Building a nanobody against an Erwinia type III secretion protein, one step at a time

The surface this binder covers is mostly greasy, with a little charge at one side. Two helical stretches supply much of it, one of them carrying a tryptophan, a leucine and an arginine close together. A phenylalanine on a strand and a proline on a loop extend the nonpolar area, and a flexible loop near the second helix offers backbone groups for hydrogen bonds. The target belongs to the type III secretion system, the machinery with which many bacteria deliver proteins into host cells.

The structures and binding effects described here are all computed predictions; none has been measured in a laboratory.

Target, Erwinia type III secretion system protein: MIRVDSQRAFLAAWLRGEACSWCDPVGHELRFYTQSGPTLQLLPAPFSSFRLREALMRRFLAPGRYEGCYLSATPEGAPLLMLQLTGSEVPQDAIGTLYSLADMA
Starting binder, a nanobody: QVQLQESGGGLVQAGGSLRLSCAASGNPSLIRYVGWYRQAPGKEREFVAAIASGDITEYADSVKGRFTISRDNAKNTVYLQMNSLKPEDTAVYYCASRFGEYWGQGTQVTVSS

A model of the two together, with the target as the first chain:
Amino acid sequence: MIRVDSQRAFLAAWLRGEACSWCDPVGHELRFYTQSGPTLQLLPAPFSSFRLREALMRRFLAPGRYEGCYLSATPEGAPLLMLQLTGSEVPQDAIGTLYSLADMA
Amino acid sequence: QVQLQESGGGLVQAGGSLRLSCAASGNPSLIRYVGWYRQAPGKEREFVAAIASGDITEYADSVKGRFTISRDNAKNTVYLQMNSLKPEDTAVYYCASRFGEYWGQGTQVTVSS
């Protein structure tokens, strides 16, 4: 998985179908990979305002908006927000969906 | 059954042009994202160009300024316009959708010096 230093480079790697990660200026990490189906992943920064229970409630209350999203955790217990990609998404909108679910937009 | 079909390959002199087509049958969402890849004999397959929803495009550095990807939703088809062709562009060209879940059969492009 290549680490890139800009959102533009992240989108370029995504469009090439290359597994990649980008850490935004606040410290949140986006990842794209295809190994088990194309997936966009958001890892909230340590010590961020992320609240797991509130993210789960947002998904529950807006199931159409967050279709394909689910929450998981790292082996260390840090939260992960996941979006299964269909290939029909505008890439920036898919990113916005995960940030919105995490309340980080 | 959902399929991708490439066409438009052939033999062309260096400096010439070709337009490749990638037509999707069945599911029109397949052309929401299309990537073009190529493979020359004895080499690994490499990325050429992609178009995603919102008409966002990406090109390999080796083809920037010479190749243009476009989409015609009415014909359910993605095009790769290849100008200023070089012998190093010689390869089988494949289109793929859904990040490699669907692949076409490939079309041969041969550029003679």

Residues are numbered in sequence along each chain as shown, not by an antibody scheme. In the starting model, the binder's CDR3 residue Phe99 packs on the target's Trp14, Phe32, Thr34 and Pro38. CDR2 supplies Ala50, Ala52, Ser53, Ile56 and Glu58, and CDR1 supplies Arg32 and Tyr33. The framework residues Tyr37 and Phe47 both meet the target's Arg16. This starting design is the first reference, and each step is compared with the reference of the moment.

The first step makes two edits, Tyr33 to Val in CDR1 and Ser53 to Arg in CDR2. Together they are expected to reduce affinity greatly, and the reference stands. Tyr33 had packed on the target's Leu15 and hydrogen-bonded to its backbone, while Ser53 had bonded to the backbone of Ser88 and packed on Val90. Neither replacement is placed with confidence. Valine cannot make a side-chain hydrogen bond and arginine is far bulkier than serine, which may both matter, but the pair cannot be separated.

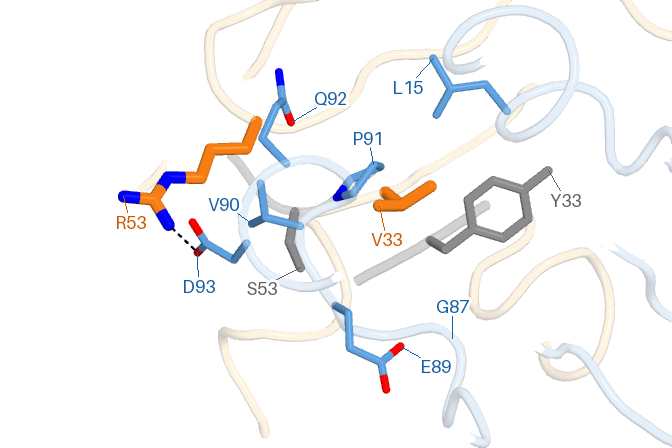
Tyr33 to Val and Ser53 to Arg, with the old side chains in gray, the new ones in orange and target residues including Leu15, Val90 and Pro91 in blue. These views use one predicted model apiece and draw its polar contacts as dashes; the text follows the consensus of the predictions, so the two can differ.

The second step pairs Ala52 to Asp in CDR2 with Arg98 to Asn in CDR3. The pair comes out far behind in the prediction, so the reference is kept. Ala52 had packed on the target's Pro91, and Arg98 had hydrogen-bonded to the backbone of Thr86; the model is unsure where either new residue goes. A charged aspartate is probably a poor partner for proline, though the share of the loss due to each edit is unknown.

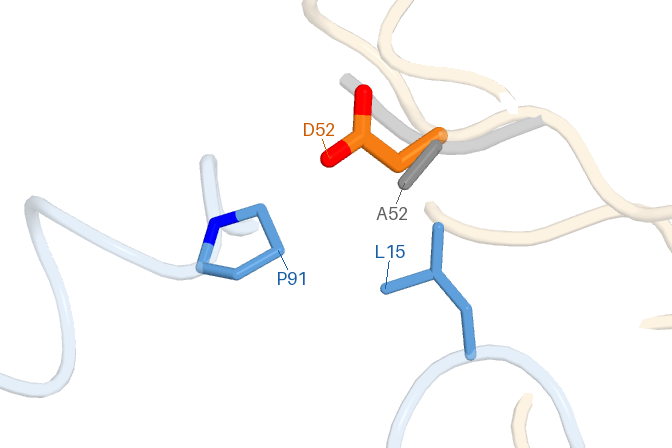
Ala52 to Asp, laid onto the earlier design's pose, near the target's Leu15 and Pro91.

The third step edits Tyr33 to Asn and Ile56 to Asp. This combination is predicted to be very harmful, and the reference does not change. Tyr33 had its packing and hydrogen bond at the target's Leu15, and Ile56, in CDR2, had packed on Leu15 and Pro91. Both new side chains lack a reliable position. They are more polar than the ones they replace, which likely suits this nonpolar patch badly.

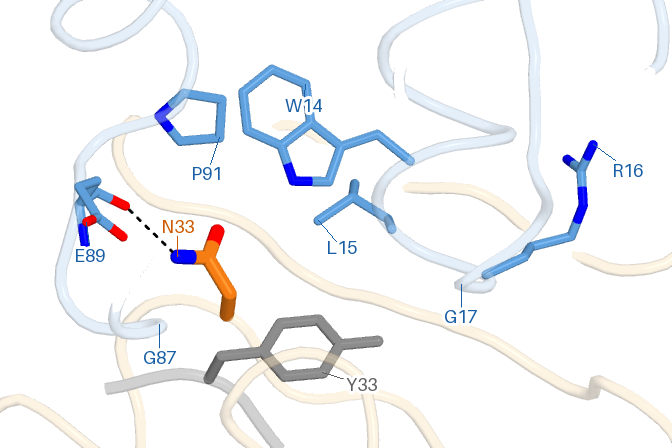
Tyr33 to Asn, near target residues including Trp14, Leu15 and Gly87.

The fourth step is a single edit, Arg32 to Lys in CDR1. It is predicted to be harmless, with affinity about level, and the reference is retained. Arginine had packed on the target's Ser88, and lysine does the same. Both are long and positively charged, which plausibly explains the even result.

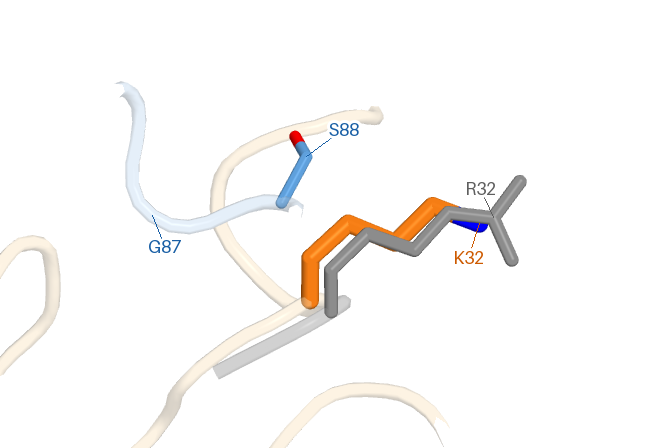
Arg32 to Lys, near the target's Gly87 and Ser88.

The fifth step edits Glu58 to Leu in CDR2. Alone, it is expected to reduce affinity greatly, and the reference remains. Glu58 had packed on the target's Ala12 and Leu15 and formed a salt bridge with Arg16. Leucine gets no trustworthy placement there; being uncharged, it cannot replace the salt bridge, a likely reason for the loss.

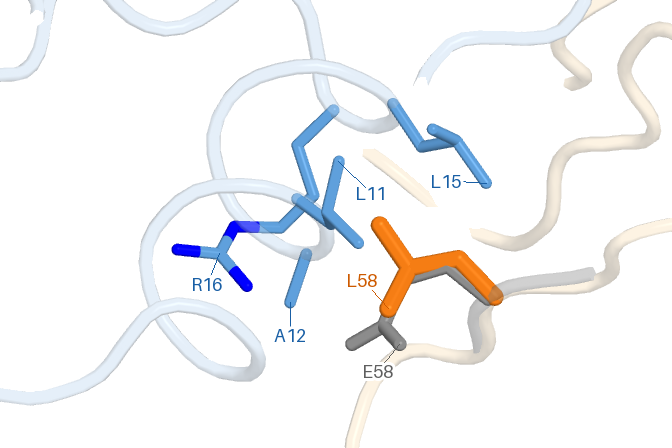
Glu58 to Leu, laid onto the earlier design's pose, near the target's Leu11, Ala12, Leu15 and Arg16.

The sixth step edits Ser53 to Ile. It falls far behind in the prediction, leaving the reference in place. Serine had hydrogen-bonded to the backbone of the target's Ser88 and packed on Val90, whereas the model cannot settle isoleucine at this spot. Isoleucine is larger and has no side-chain group for a hydrogen bond, so the loss of that bond probably contributes.

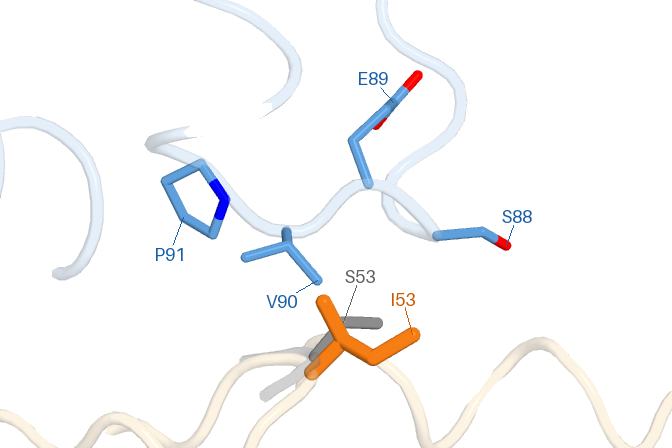
Ser53 to Ile, laid onto the earlier design's pose, near the target's Ser88, Glu89, Val90 and Pro91.

The seventh step combines Arg32 to Ser with Phe99 to Asn. The two are predicted to be harmful, plainly though not drastically, and the reference is unchanged. Arg32 had packed on the target's Ser88, and Phe99 on Trp14, Phe32, Thr34 and Pro38. Confidence in the position of both replacements is lost. Small, polar asparagine seems a weak substitute for an aromatic ring here, but the contribution of Arg32 to Ser is not isolated.

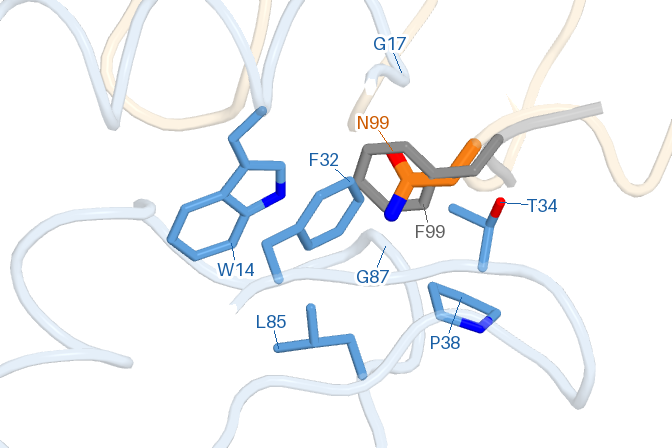
Phe99 to Asn, near target residues including Trp14, Phe32, Thr34 and Pro38.

The eighth step edits Gly54 to Gln in CDR2 and Phe99 to Lys. It is expected to reduce affinity greatly, so the reference carries on. Gly54 had only grazed the target's Val90, while Phe99 had its broad packing around Trp14 and Phe32. Neither new residue has a dependable position. Placing a charge among nonpolar neighbors is a probable cost, although the glutamine may also play a part.

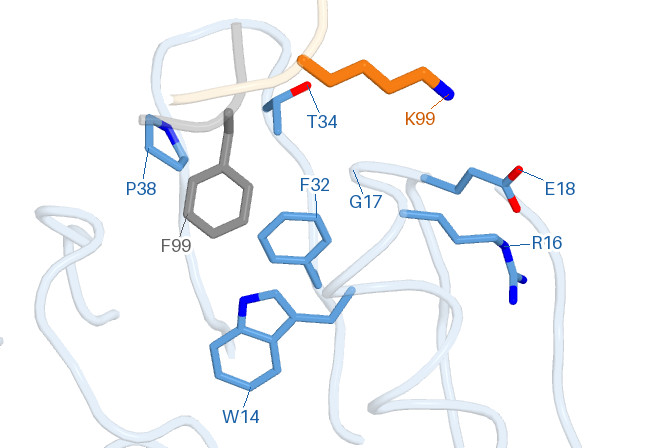
Phe99 to Lys, laid onto the earlier design's pose, near target residues including Trp14, Phe32 and Pro38.

The ninth step returns to Glu58, this time editing it to Tyr. The prediction puts it far behind, and the reference holds. The glutamate's packing on the target's Ala12 and Leu15 and its salt bridge with Arg16 have no confident replacement. Tyrosine is normally neutral, so, as with leucine, the missing negative charge is a reasonable explanation.

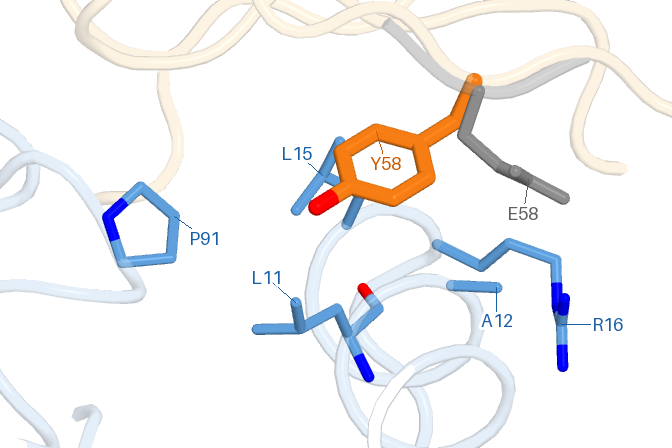
Glu58 to Tyr, laid onto the earlier design's pose, near the target's Leu11, Ala12, Leu15, Arg16 and Pro91.

The tenth step edits Tyr33 to Leu. It comes out far ahead in the prediction and becomes the new reference. The hydrogen bond to the backbone of the target's Leu15 disappears, as does the packing there, and Leu33 packs on Gly87 instead. Elsewhere, Ala52 now packs on Leu15, Glu58 packs on Arg16, and the backbone of Tyr59 hydrogen-bonds to Arg16. The gain may come from these neighboring contacts more than from leucine's own, since leucine is smaller than tyrosine and touches little itself.

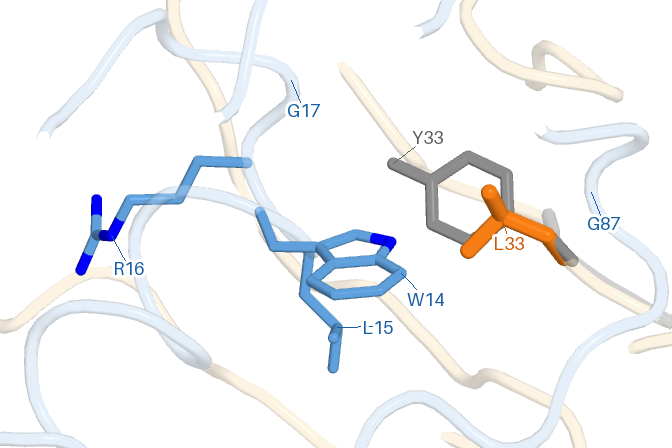
Tyr33 to Leu, near the target's Trp14, Leu15, Arg16, Gly17 and Gly87.

The eleventh step, built on Leu33, edits Ile56 to Leu. It is expected to enhance affinity and is carried forward. Isoleucine had packed on the target's Leu15 and Pro91; leucine keeps both and adds Leu11. A hydrogen bond from the binder's Arg32 to Ser88 is lost, but the extra nonpolar contact probably outweighs it.

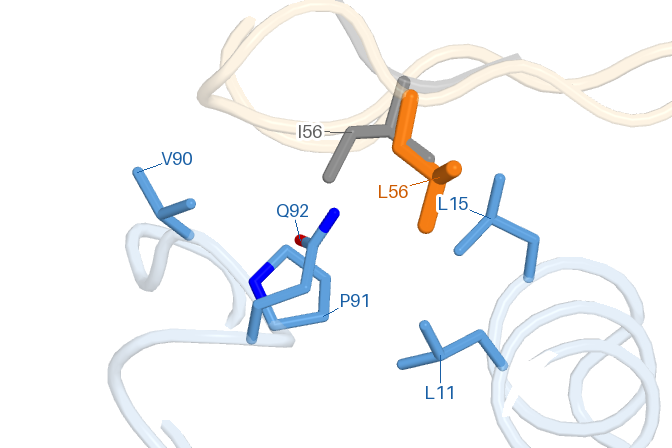
Ile56 to Leu, near the target's Leu11, Leu15, Val90, Pro91 and Gln92.

The twelfth step edits Arg98 to Lys and Phe99 to Trp. The pair is predicted to be helpful, and it becomes the reference. In the previous reference Arg98 merely brushed the target's Thr86; Lys98 lightly touches Thr86, Gly87 and Ser88. Phe99 had come to pack on Leu85 and Gly87 as well as its original partners. Trp99 keeps all of these, adds Gly17, and hydrogen-bonds to the backbone of Trp14. The larger aromatic side chain likely helps, but the two edits were not tested apart.

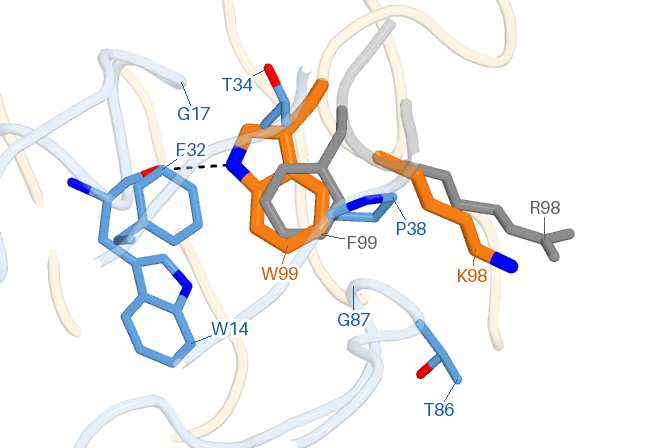
Phe99 to Trp and Arg98 to Lys, near target residues including Trp14, Phe32, Pro38 and Thr86.

The thirteenth step edits Arg32 to Met and Leu33 back to Tyr. Together they are predicted to be harmful, and the reference stays. Met32 still packs on the target's Ser88, and Tyr33 regains its hydrogen bond and packing at Leu15 while keeping Gly87. However, Trp99 no longer packs on Gly17. The contacts at the edited positions do not explain the decline, and the blame cannot be divided.

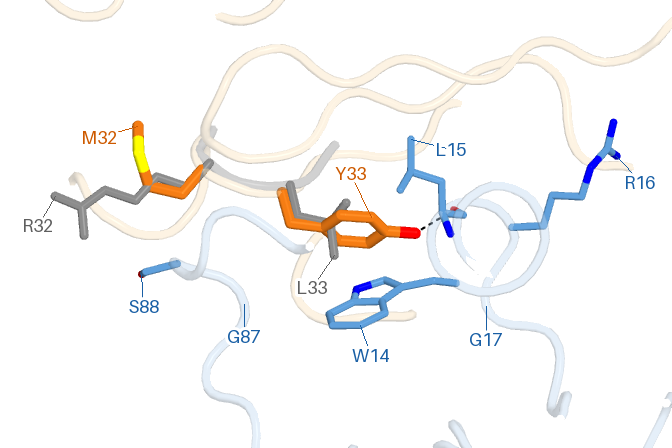
Leu33 to Tyr and Arg32 to Met, near target residues including Leu15, Gly87 and Ser88.

The fourteenth step edits Trp99 to Leu. By itself, it is expected to reduce affinity greatly, and the reference persists. Tryptophan's packing from Trp14 to Gly87 of the target, and its hydrogen bond to the backbone of Trp14, give way to a leucine without a clear position. Leucine is nonpolar but smaller and not aromatic, so greasiness alone appears insufficient here.

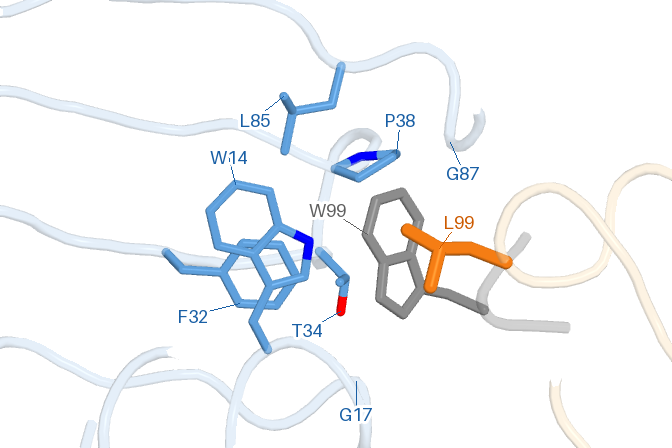
Trp99 to Leu, near target residues including Trp14, Phe32, Pro38 and Leu85.

The fifteenth step edits Leu30 to Ile in CDR1 and Trp99 to Arg. It lands far behind in the prediction, and the reference is not replaced. Leu30 had no steady contact with the target, whereas Trp99 had the wide set just described. The model places neither new residue confidently. A charged, nonaromatic side chain is likely unsuited to the Trp99 site, though the pairing leaves some doubt.

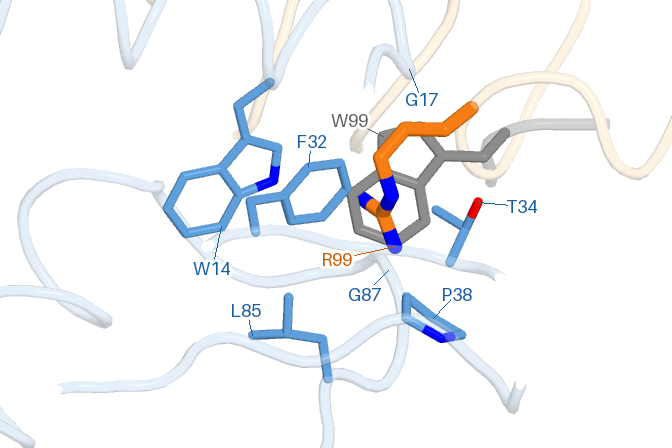
Trp99 to Arg, near target residues including Trp14, Phe32, Pro38 and Leu85.

The sixteenth step edits Tyr59 to Lys in CDR2. It is predicted to be harmless, leaving affinity about the same, and the reference is kept. The contact before and after is a hydrogen bond from the binder's backbone to the target's Arg16. Because the side chain is not the part making that bond, changing it plausibly matters little.

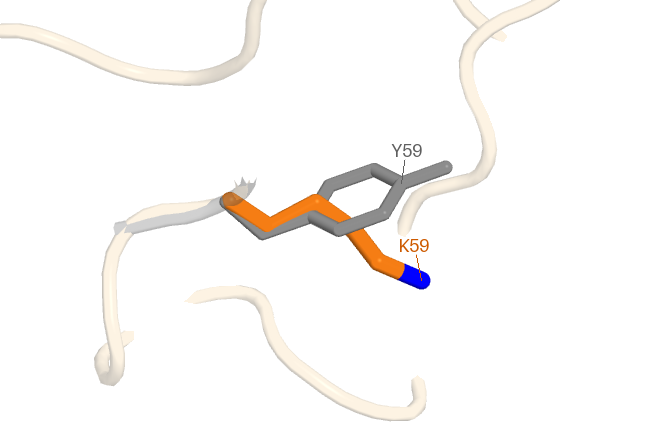
Tyr59 to Lys, with no target residue close enough to be drawn.

The overall best is therefore the design from the twelfth step, with Leu33, Leu56, Lys98 and Trp99. It is predicted to bind far better than the starting design.

Final binder: QVQLQESGGGLVQAGGSLRLSCAASGNPSLIRLVGWYRQAPGKEREFVAAIASGDLTEYADSVKGRFTISRDNAKNTVYLQMNSLKPEDTAVYYCASKWGEYWGQGTQVTVSS

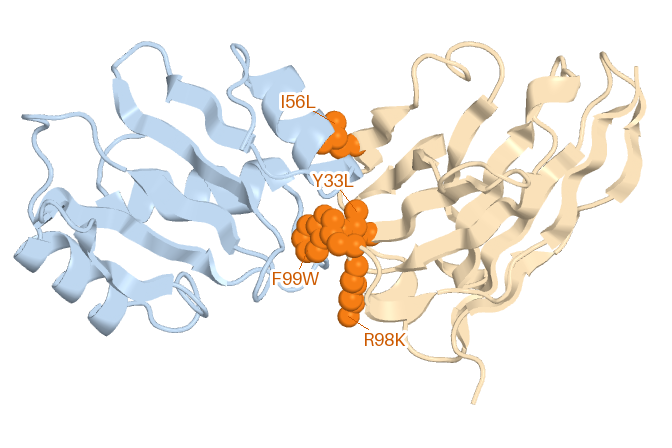
The whole final complex, with the target in pale blue, the binder in pale orange and the side chains that differ from the start as orange spheres.

For this target, the predictions favor a large aromatic residue at binder position 99, set among Trp14, Phe32, Thr34 and Pro38. Leucine fails there on its own, and the polar or charged replacements fail in pairs; tryptophan's advantage over phenylalanine is likely but was seen only alongside Lys98. Position 58 calls for glutamate, which in the final model forms salt bridges with both Arg8 and Arg16 of the target; neither leucine nor tyrosine serves. Position 56 favors leucine, which reaches Leu11, Leu15 and Pro91, and a charge there looks risky. Position 53 favors small, hydrogen-bonding serine over isoleucine. At position 33, leucine is strongly favored over tyrosine in the starting background, while the case against valine and asparagine rests on paired edits. Position 32 accepts arginine or lysine equally, and position 59 tolerates a changed side chain. What the predictions advise against most clearly is giving up the negative charge at 58 or the broad aromatic packing at 99.